Side-chain swaps in a nanobody against a beta flower protein

The target was a 4-fold beta flower domain-containing protein from a Dehalococcoidia bacterium, possibly one domain of a longer chain. Its site combined strand residues, a short loop carrying a tyrosine and an aspartate, and a proline-rich loop. All structures and binding outcomes here came from prediction, and none was measured.

Target sequence: MEAIYDSRGHVLGWRRRATIFDPAGNPRAFISQRALFTYDGKFLGRLEDGWYRDPEGHPVAFEAHASGGPMRPVLQPGAVPPLPDPDPAPLPVGPLPPPPRIRSSKWSPLDWDRFLRGAPVAYQ

Starting nanobody: QVQLVESGGGSVQAGGSLRLSCVASGDISRILILGWFRQAPGKEREGVAALFIKTGNTYYADSVKGRFTVSLDNAKNTVYLQMNSLKPEDTALYYCAAYALPYGGGGGDNPKVYWGQGTQVTVSA

A model of the two together, with the target as the first chain:
């Protein structure tokens, strides 16, 4: 079980194996071949080296073991989310991910909620 | 809130074919994905095939691509798994699954998984 942190070091949710859970313990996304998808089959981004990246390669969130990304914030104390169901739903067979993008050190403009909904990334 | 009933399992020789059926009932308008999983003795449950309702797209595990086909009959609310060129390695308990939005949820559009009872497929050499 891995906690998922935002750019300010606050816990956003949890990952158990290849399933992403919200703070209430409900599955929100699944990982197939290091790519994240909604249960509608929409490509969200990638999880690589502990970094959650948007479709353009910009970090949105990270896990405590993450390496090779931007400077990480100090992890903040906060309310612990409910643990997910101990027997999480197995992964559906999902789409093939698009080819990887060049990884960026610049944080995504997406917050976690918009990322999980597959919101479009607004260019700066 | 979704009930799934599987059928069509059985025994067959290698190279044979079977068609599994899964009838969905209840609050089926909230289903996002209909999928097939399998579990062989002493192994973890694995995904076999999935149909994404919104797009109509189907996806398959590498081990079954070209041999298995998932399809949906909307009139009968039935998902099928056509299994051709069966191998002894396909021997498993096969489960139908539905990924559906929970009824009355307060936390957003988070799916839940509903399972059928499973149907046994046995492929002899």
């Amino acid at each position: 079980m891995e906690a998922i942190y935002d750019s300010r070091g606050h816990v956003l949710g949890w990952r158990r194996r290849a399933t992403i859970f919200d703070p209430a313990g409900n599955p929100r996304a699944f990982i197939s071949q290091r790519a994240l998808f909604t249960y509608d089959g929409k490509f969200l981004g990638r999880l690589e080296d502990g970094w959650y990246r948007d479709p353009e390669g910009h970090p949105v969130a990270f896990e405590a073991h993450a390496s090779g990304g931007p400077m990480r914030p100090v992890l903040q104390p906060g309310a612990v989310p409910p643990l997910p169901d101990p027997d999480p739903a197995p992964l559906p067979v999902g789409p093939l991910p698009p080819p990887p993008r060049i990884r960026s050190s610049k944080w995504s403009p997406l917050d976690w909620d918009r990322f999980l909904r597959g919101a479009p990334v607004a260019y700066q | 809130q979704v009930q799934l009933v599987e059928s069509g399992g059985g025994s067959v020789q290698a190279g044979g074919s079977l068609r599994l059926s899964c009838v969905a009932s209840g609050d089926i308008s909230r289903i996002l994905i209909l999928g097939w999983f399998r579990q062989a003795p002493g192994k973890e449950r694995e995904g076999v095939a999935a149909l994404f309702i919104k797009t109509g797209n189907t996806y398959y595990a590498d081990s079954v691509k070209g041999r298995f086909t998932v399809s949906l009959d909307n009139a009968k609310n039935t998902v099928y798994l056509q299994m051709n060129s069966l191998k002894p390695e396909d021997t498993a308990l096969y489960y139908c699954a539905a990924y559906a939005l929970p009824y009355g949820g307060g936390g957003g559009d988070n799916p839940k998984v509903y399972w059928g009872q499973g149907t046994q497929v046995t492929v002899s050499a």

Numbering ran sequentially along each chain, without an antibody scheme. Every swap was made in the binder and compared with the reference, the best design up to that point, beginning with the starting nanobody.

When Y59F was introduced, the prediction was looser binding. Y59, in CDR2, had rested against target V93, G94 and P95, but the mutant could not be placed with confidence. Phenylalanine kept the ring and dropped only the hydroxyl, so those packing contacts did not explain the loss.

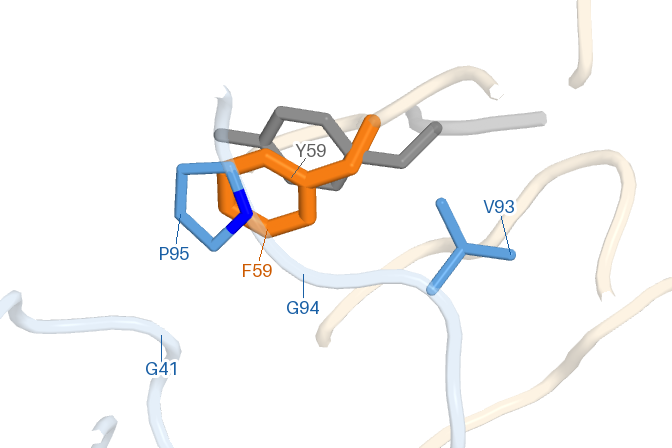
Y59F beside target G41, V93, G94 and P95, with the old side chain gray, the new one orange and target residues blue. Throughout, dashed lines are the polar contacts of just the one model drawn; the text follows the consensus of the predictions, so the two can differ.

After I33G, predicted affinity was lower. This CDR1 isoleucine had packed against target Y39 and P92, and without it no reliable pose emerged. Glycine probably left a gap between the two rings and loosened the binder's backbone.

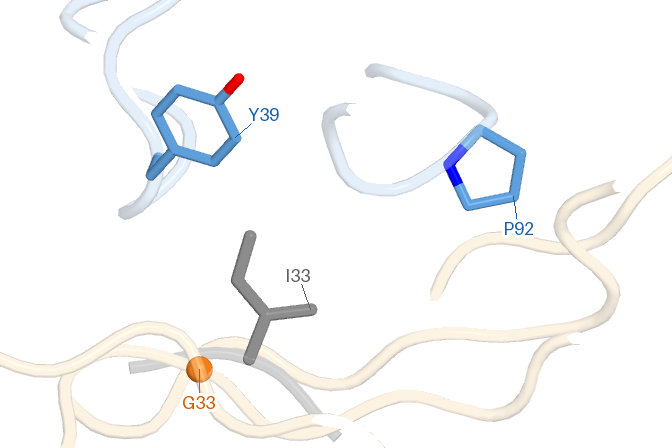
I33G with target Y39 and P92.

Introduced into the reference, F52V produced a predicted loss in binding. The CDR2 phenylalanine had spanned target F30, D40, G41 and G94, whereas the mutant's placement was uncertain. A short, branched side chain presumably could not cover both loops as the flat ring had.

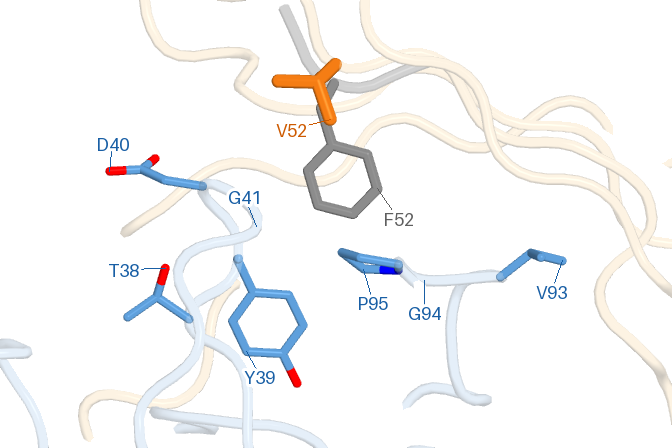
F52V laid onto the earlier pose, with target T38 to G41 and V93 to P95.

With V113A, the binder was expected to bind less tightly. V113, in CDR3, had touched target A89, and trimming it left no dependable model of the complex. Even this small nonpolar contact may have helped seat the proline-rich loop.

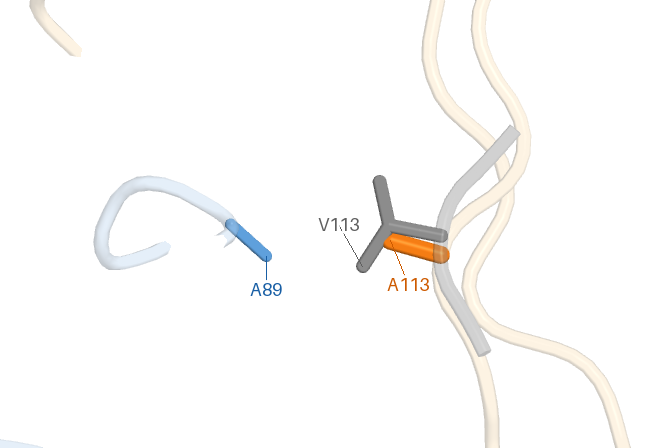
V113A with target A89.

When V113R was made, binding was likely to be poorer. The valine's contact with target A89 again gave way to an unsettled pose. Arginine, long and charged, seemed no better suited than alanine to a spot that had held a compact hydrophobic group.

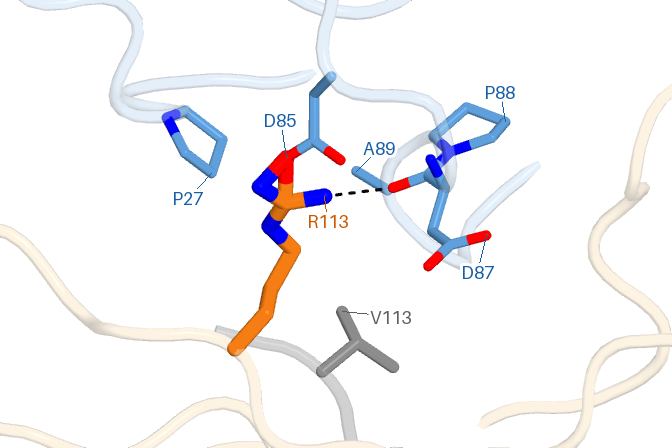
V113R with target P27, D85, D87, P88 and A89.

Introducing I33Y gave looser modelled binding. The mutant had no trustworthy pose to replace the isoleucine's packing on target Y39 and P92. Since glycine had also lost ground, this space appeared to need a medium-sized aliphatic side chain.

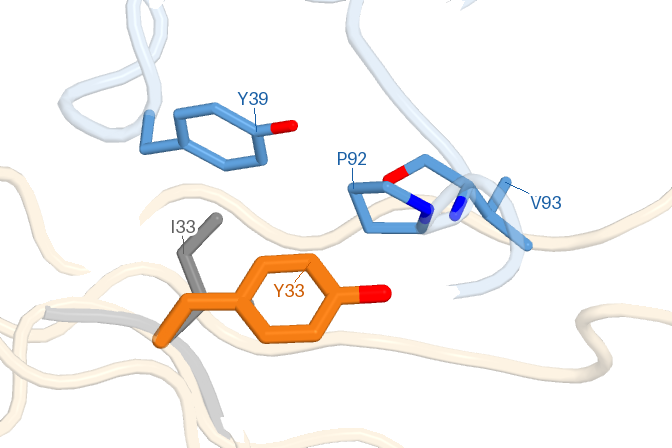
I33Y laid onto the earlier pose, with target Y39, P92 and V93.

After N110G, computed affinity was higher, and this mutant became the reference. The CDR3 asparagine had packed on target N26 and hydrogen-bonded to R28; glycine only grazed N26, P27 and R28. Binder K54 also gained contact with target D40. Freedom for the loop to settle was perhaps worth more than the lost hydrogen bond.

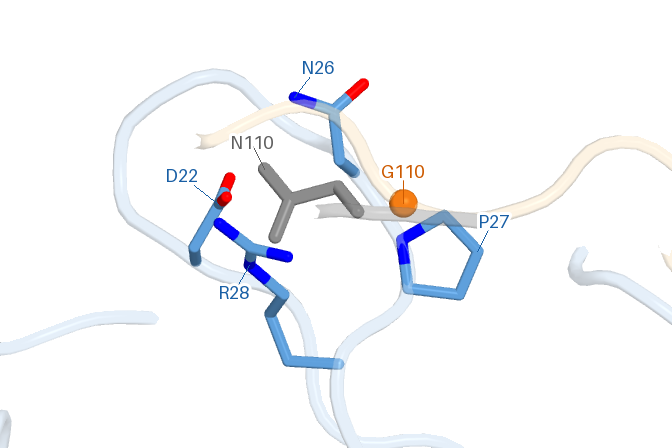
N110G with target D22, N26, P27 and R28.

Added to that reference, P111V produced a large predicted gain in binding and was carried forward. The CDR3 proline had packed on target Y39. Valine kept that contact, packed on target P27 too, and formed a backbone-to-backbone hydrogen bond with it. Proline has no amide hydrogen to donate, so the new bond and the extra packing plausibly contributed together. Binder K112 also gained a hydrogen bond to target N26, while binder A50 lost contact with target V93.

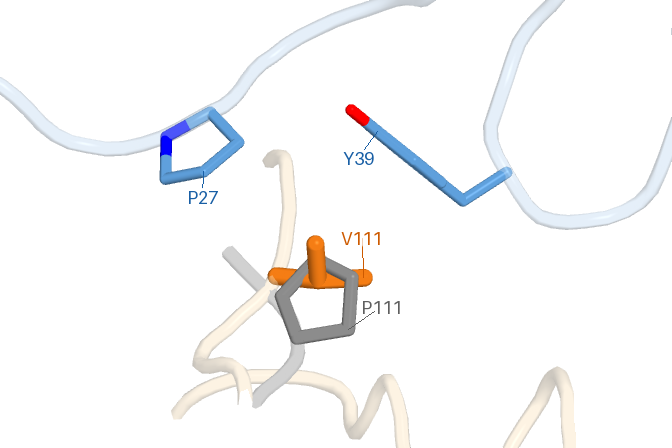
P111V with target P27 and Y39.

With L32F, the N110G+P111V reference was expected to bind far less tightly. L32, in CDR1, had lain against target Y39, and the mutant found no convincing pose. The rigid ring may have crowded a tyrosine already flanked by binder I33, Y99 and V111.

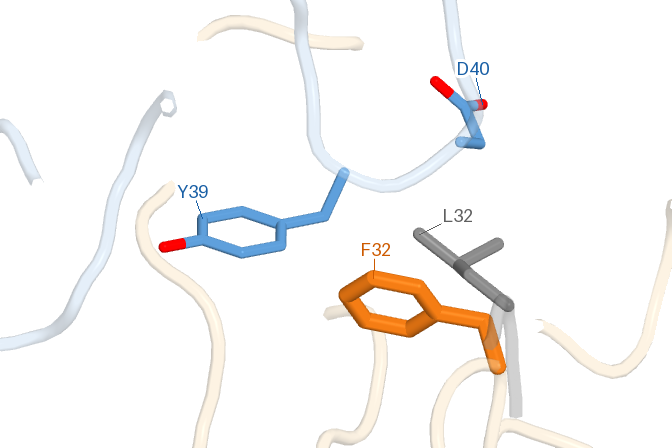
L32F with target Y39 and D40.

Once G107F was made, predicted binding was poorer. This CDR3 glycine had made no lasting target contact, while phenylalanine reached target D40. A nonpolar ring is a poor partner for a carboxylate, and the loop may also have missed glycine's flexibility.

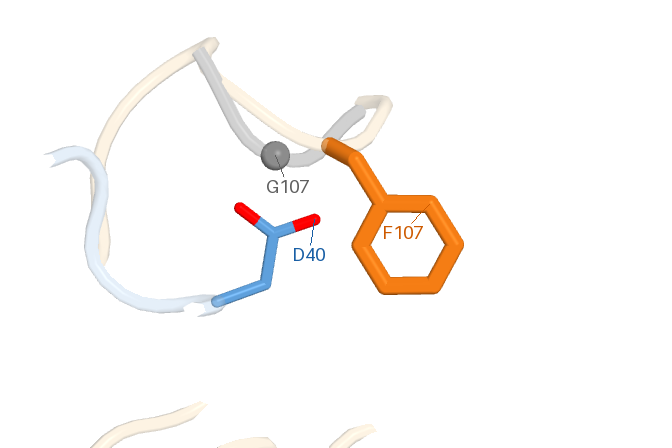
G107F with target D40.

When G110D was introduced, the models showed much looser binding. Where glycine had just brushed target P27 and R28, aspartate hydrogen-bonded to target N26 but sat near the negative charge of target D22. Binder K112 lost its own bond to N26. Repulsion probably added to the cost of putting a side chain here.

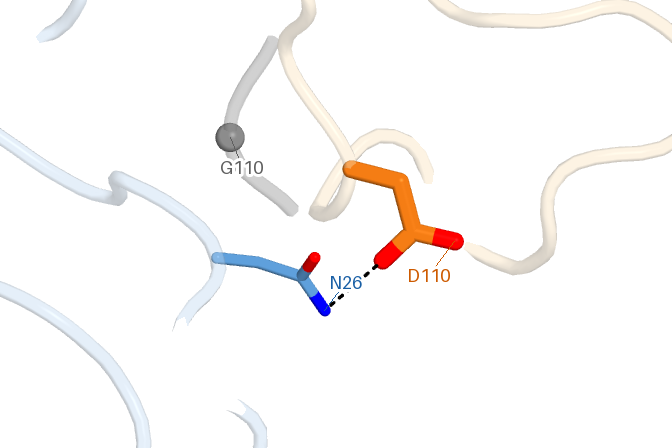
G110D with target N26, the old binder laid onto the new pose.

After V111M, predicted affinity was far lower. Methionine retained the backbone hydrogen bond to target P27 and the contact with target Y39, but no longer packed on P27, and binder K112 let go of target N26. The backbone bond was therefore not enough; valine's compact, branched shape seemed to matter as well.

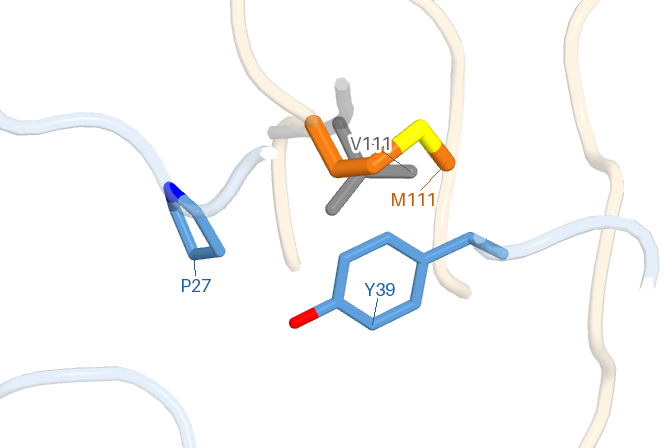
V111M with target P27 and Y39.

Placed in the reference, V113L produced a computed loss in binding. The valine by then only skimmed target P27 and P88. Leucine packed on P88, and binder R45 reached target P86, so the new contacts did not account for the decline. Valine had nonetheless outdone smaller, larger and charged replacements, suggesting a narrow preference in shape.

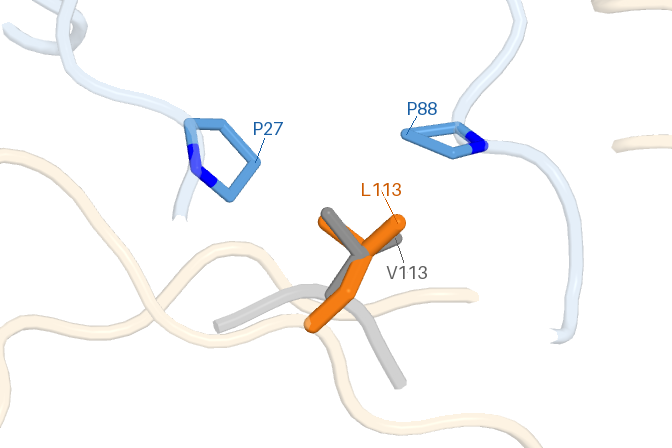
V113L with target P27 and P88.

With F52I, the binder was expected to bind much less tightly. Phenylalanine had covered target F30, Y39, D40 and G41; isoleucine held no consistent contact, and the pose shifted. Binder Y59 left target G94 and P95 and hydrogen-bonded to the V93 backbone, binder F37 and Y99 picked up target P88, and the bond from binder K112 to target N26 disappeared. As with valine, hydrophobicity alone apparently could not replace the ring.

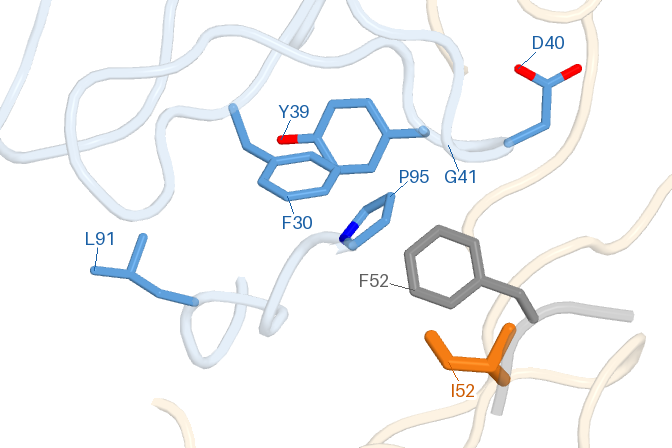
F52I with target F30, Y39, D40, G41, L91 and P95.

When G110Y was made, binding was likely to be poorer. Tyrosine packed on target N26 and R28, in place of glycine's faint contacts, and binder D109 reached target R117. Asparagine, aspartate and tyrosine had all touched the target more than glycine and all fared worse, which pointed to a need for room or backbone freedom.

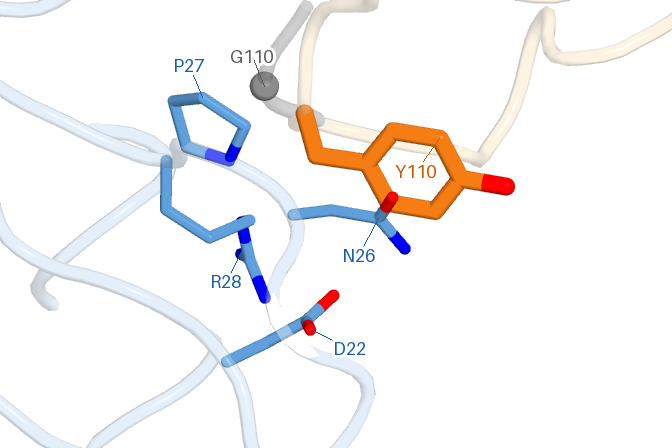
G110Y with target D22, N26, P27 and R28.

Introducing P102S gave tighter predicted binding, and the swap was kept. The CDR3 proline had made no regular contact with the target, whereas serine hydrogen-bonded to target N26, and binder V113 came to rest on target P90. A small polar residue probably suited the asparagine's amide, and removing the proline may also have relaxed the loop.

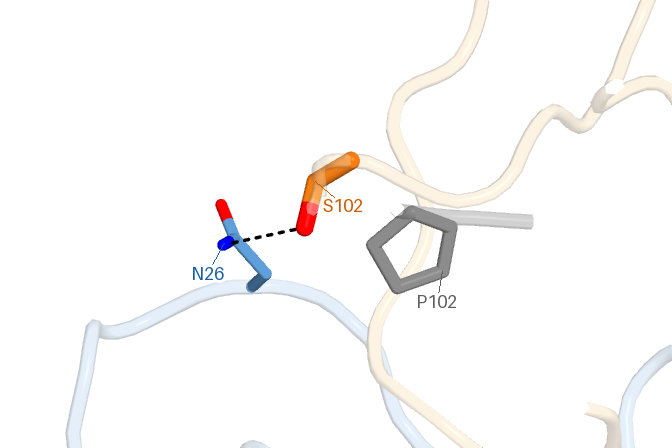
P102S with target N26.

The best design overall was P102S+N110G+P111V, with all its swaps in CDR3. It was predicted to bind far better than the starting nanobody, and its interface was modelled with confidence. That model also showed a salt bridge from binder K54 to target D40 and a hydrogen bond from the binder's G108 backbone to target R28.

Final sequence: QVQLVESGGGSVQAGGSLRLSCVASGDISRILILGWFRQAPGKEREGVAALFIKTGNTYYADSVKGRFTVSLDNAKNTVYLQMNSLKPEDTALYYCAAYALSYGGGGGDGVKVYWGQGTQVTVSA

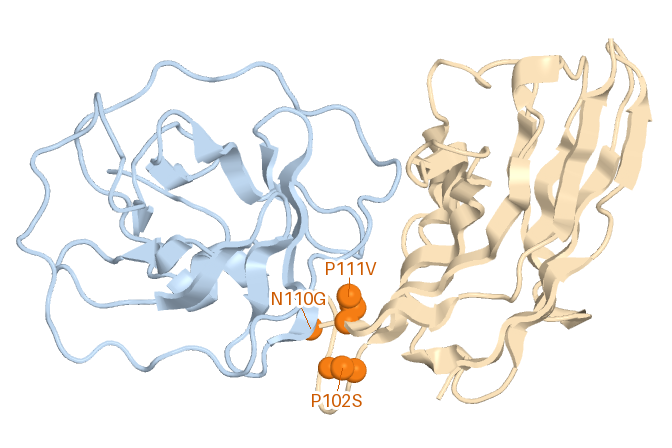
The final complex, target pale blue and binder pale orange, with side chains that differ from the start as orange spheres.

For this target, the predictions favored close nonpolar packing around its Y39 and its P90 to P95 loop. On the binder, that meant aliphatic L32 and I33, the ring of F52, tyrosine at 59 and valine at 113. Binder F37, A50, Y99 and W115 also lined that loop, with Y99 hydrogen-bonding to the P90 backbone, but none was varied. Along the target's N26 to R28 stretch, the predictions favored small CDR3 residues: serine at 102 as a hydrogen-bond partner, glycine at 110, and valine at 111 for its shape and free backbone amide. They disfavored aromatic bulk at binder 32, 33, 107 and 110, branched aliphatics at 52, methionine at 111, and negative charge near target D22. Extra contacts alone were no assurance of better predicted binding.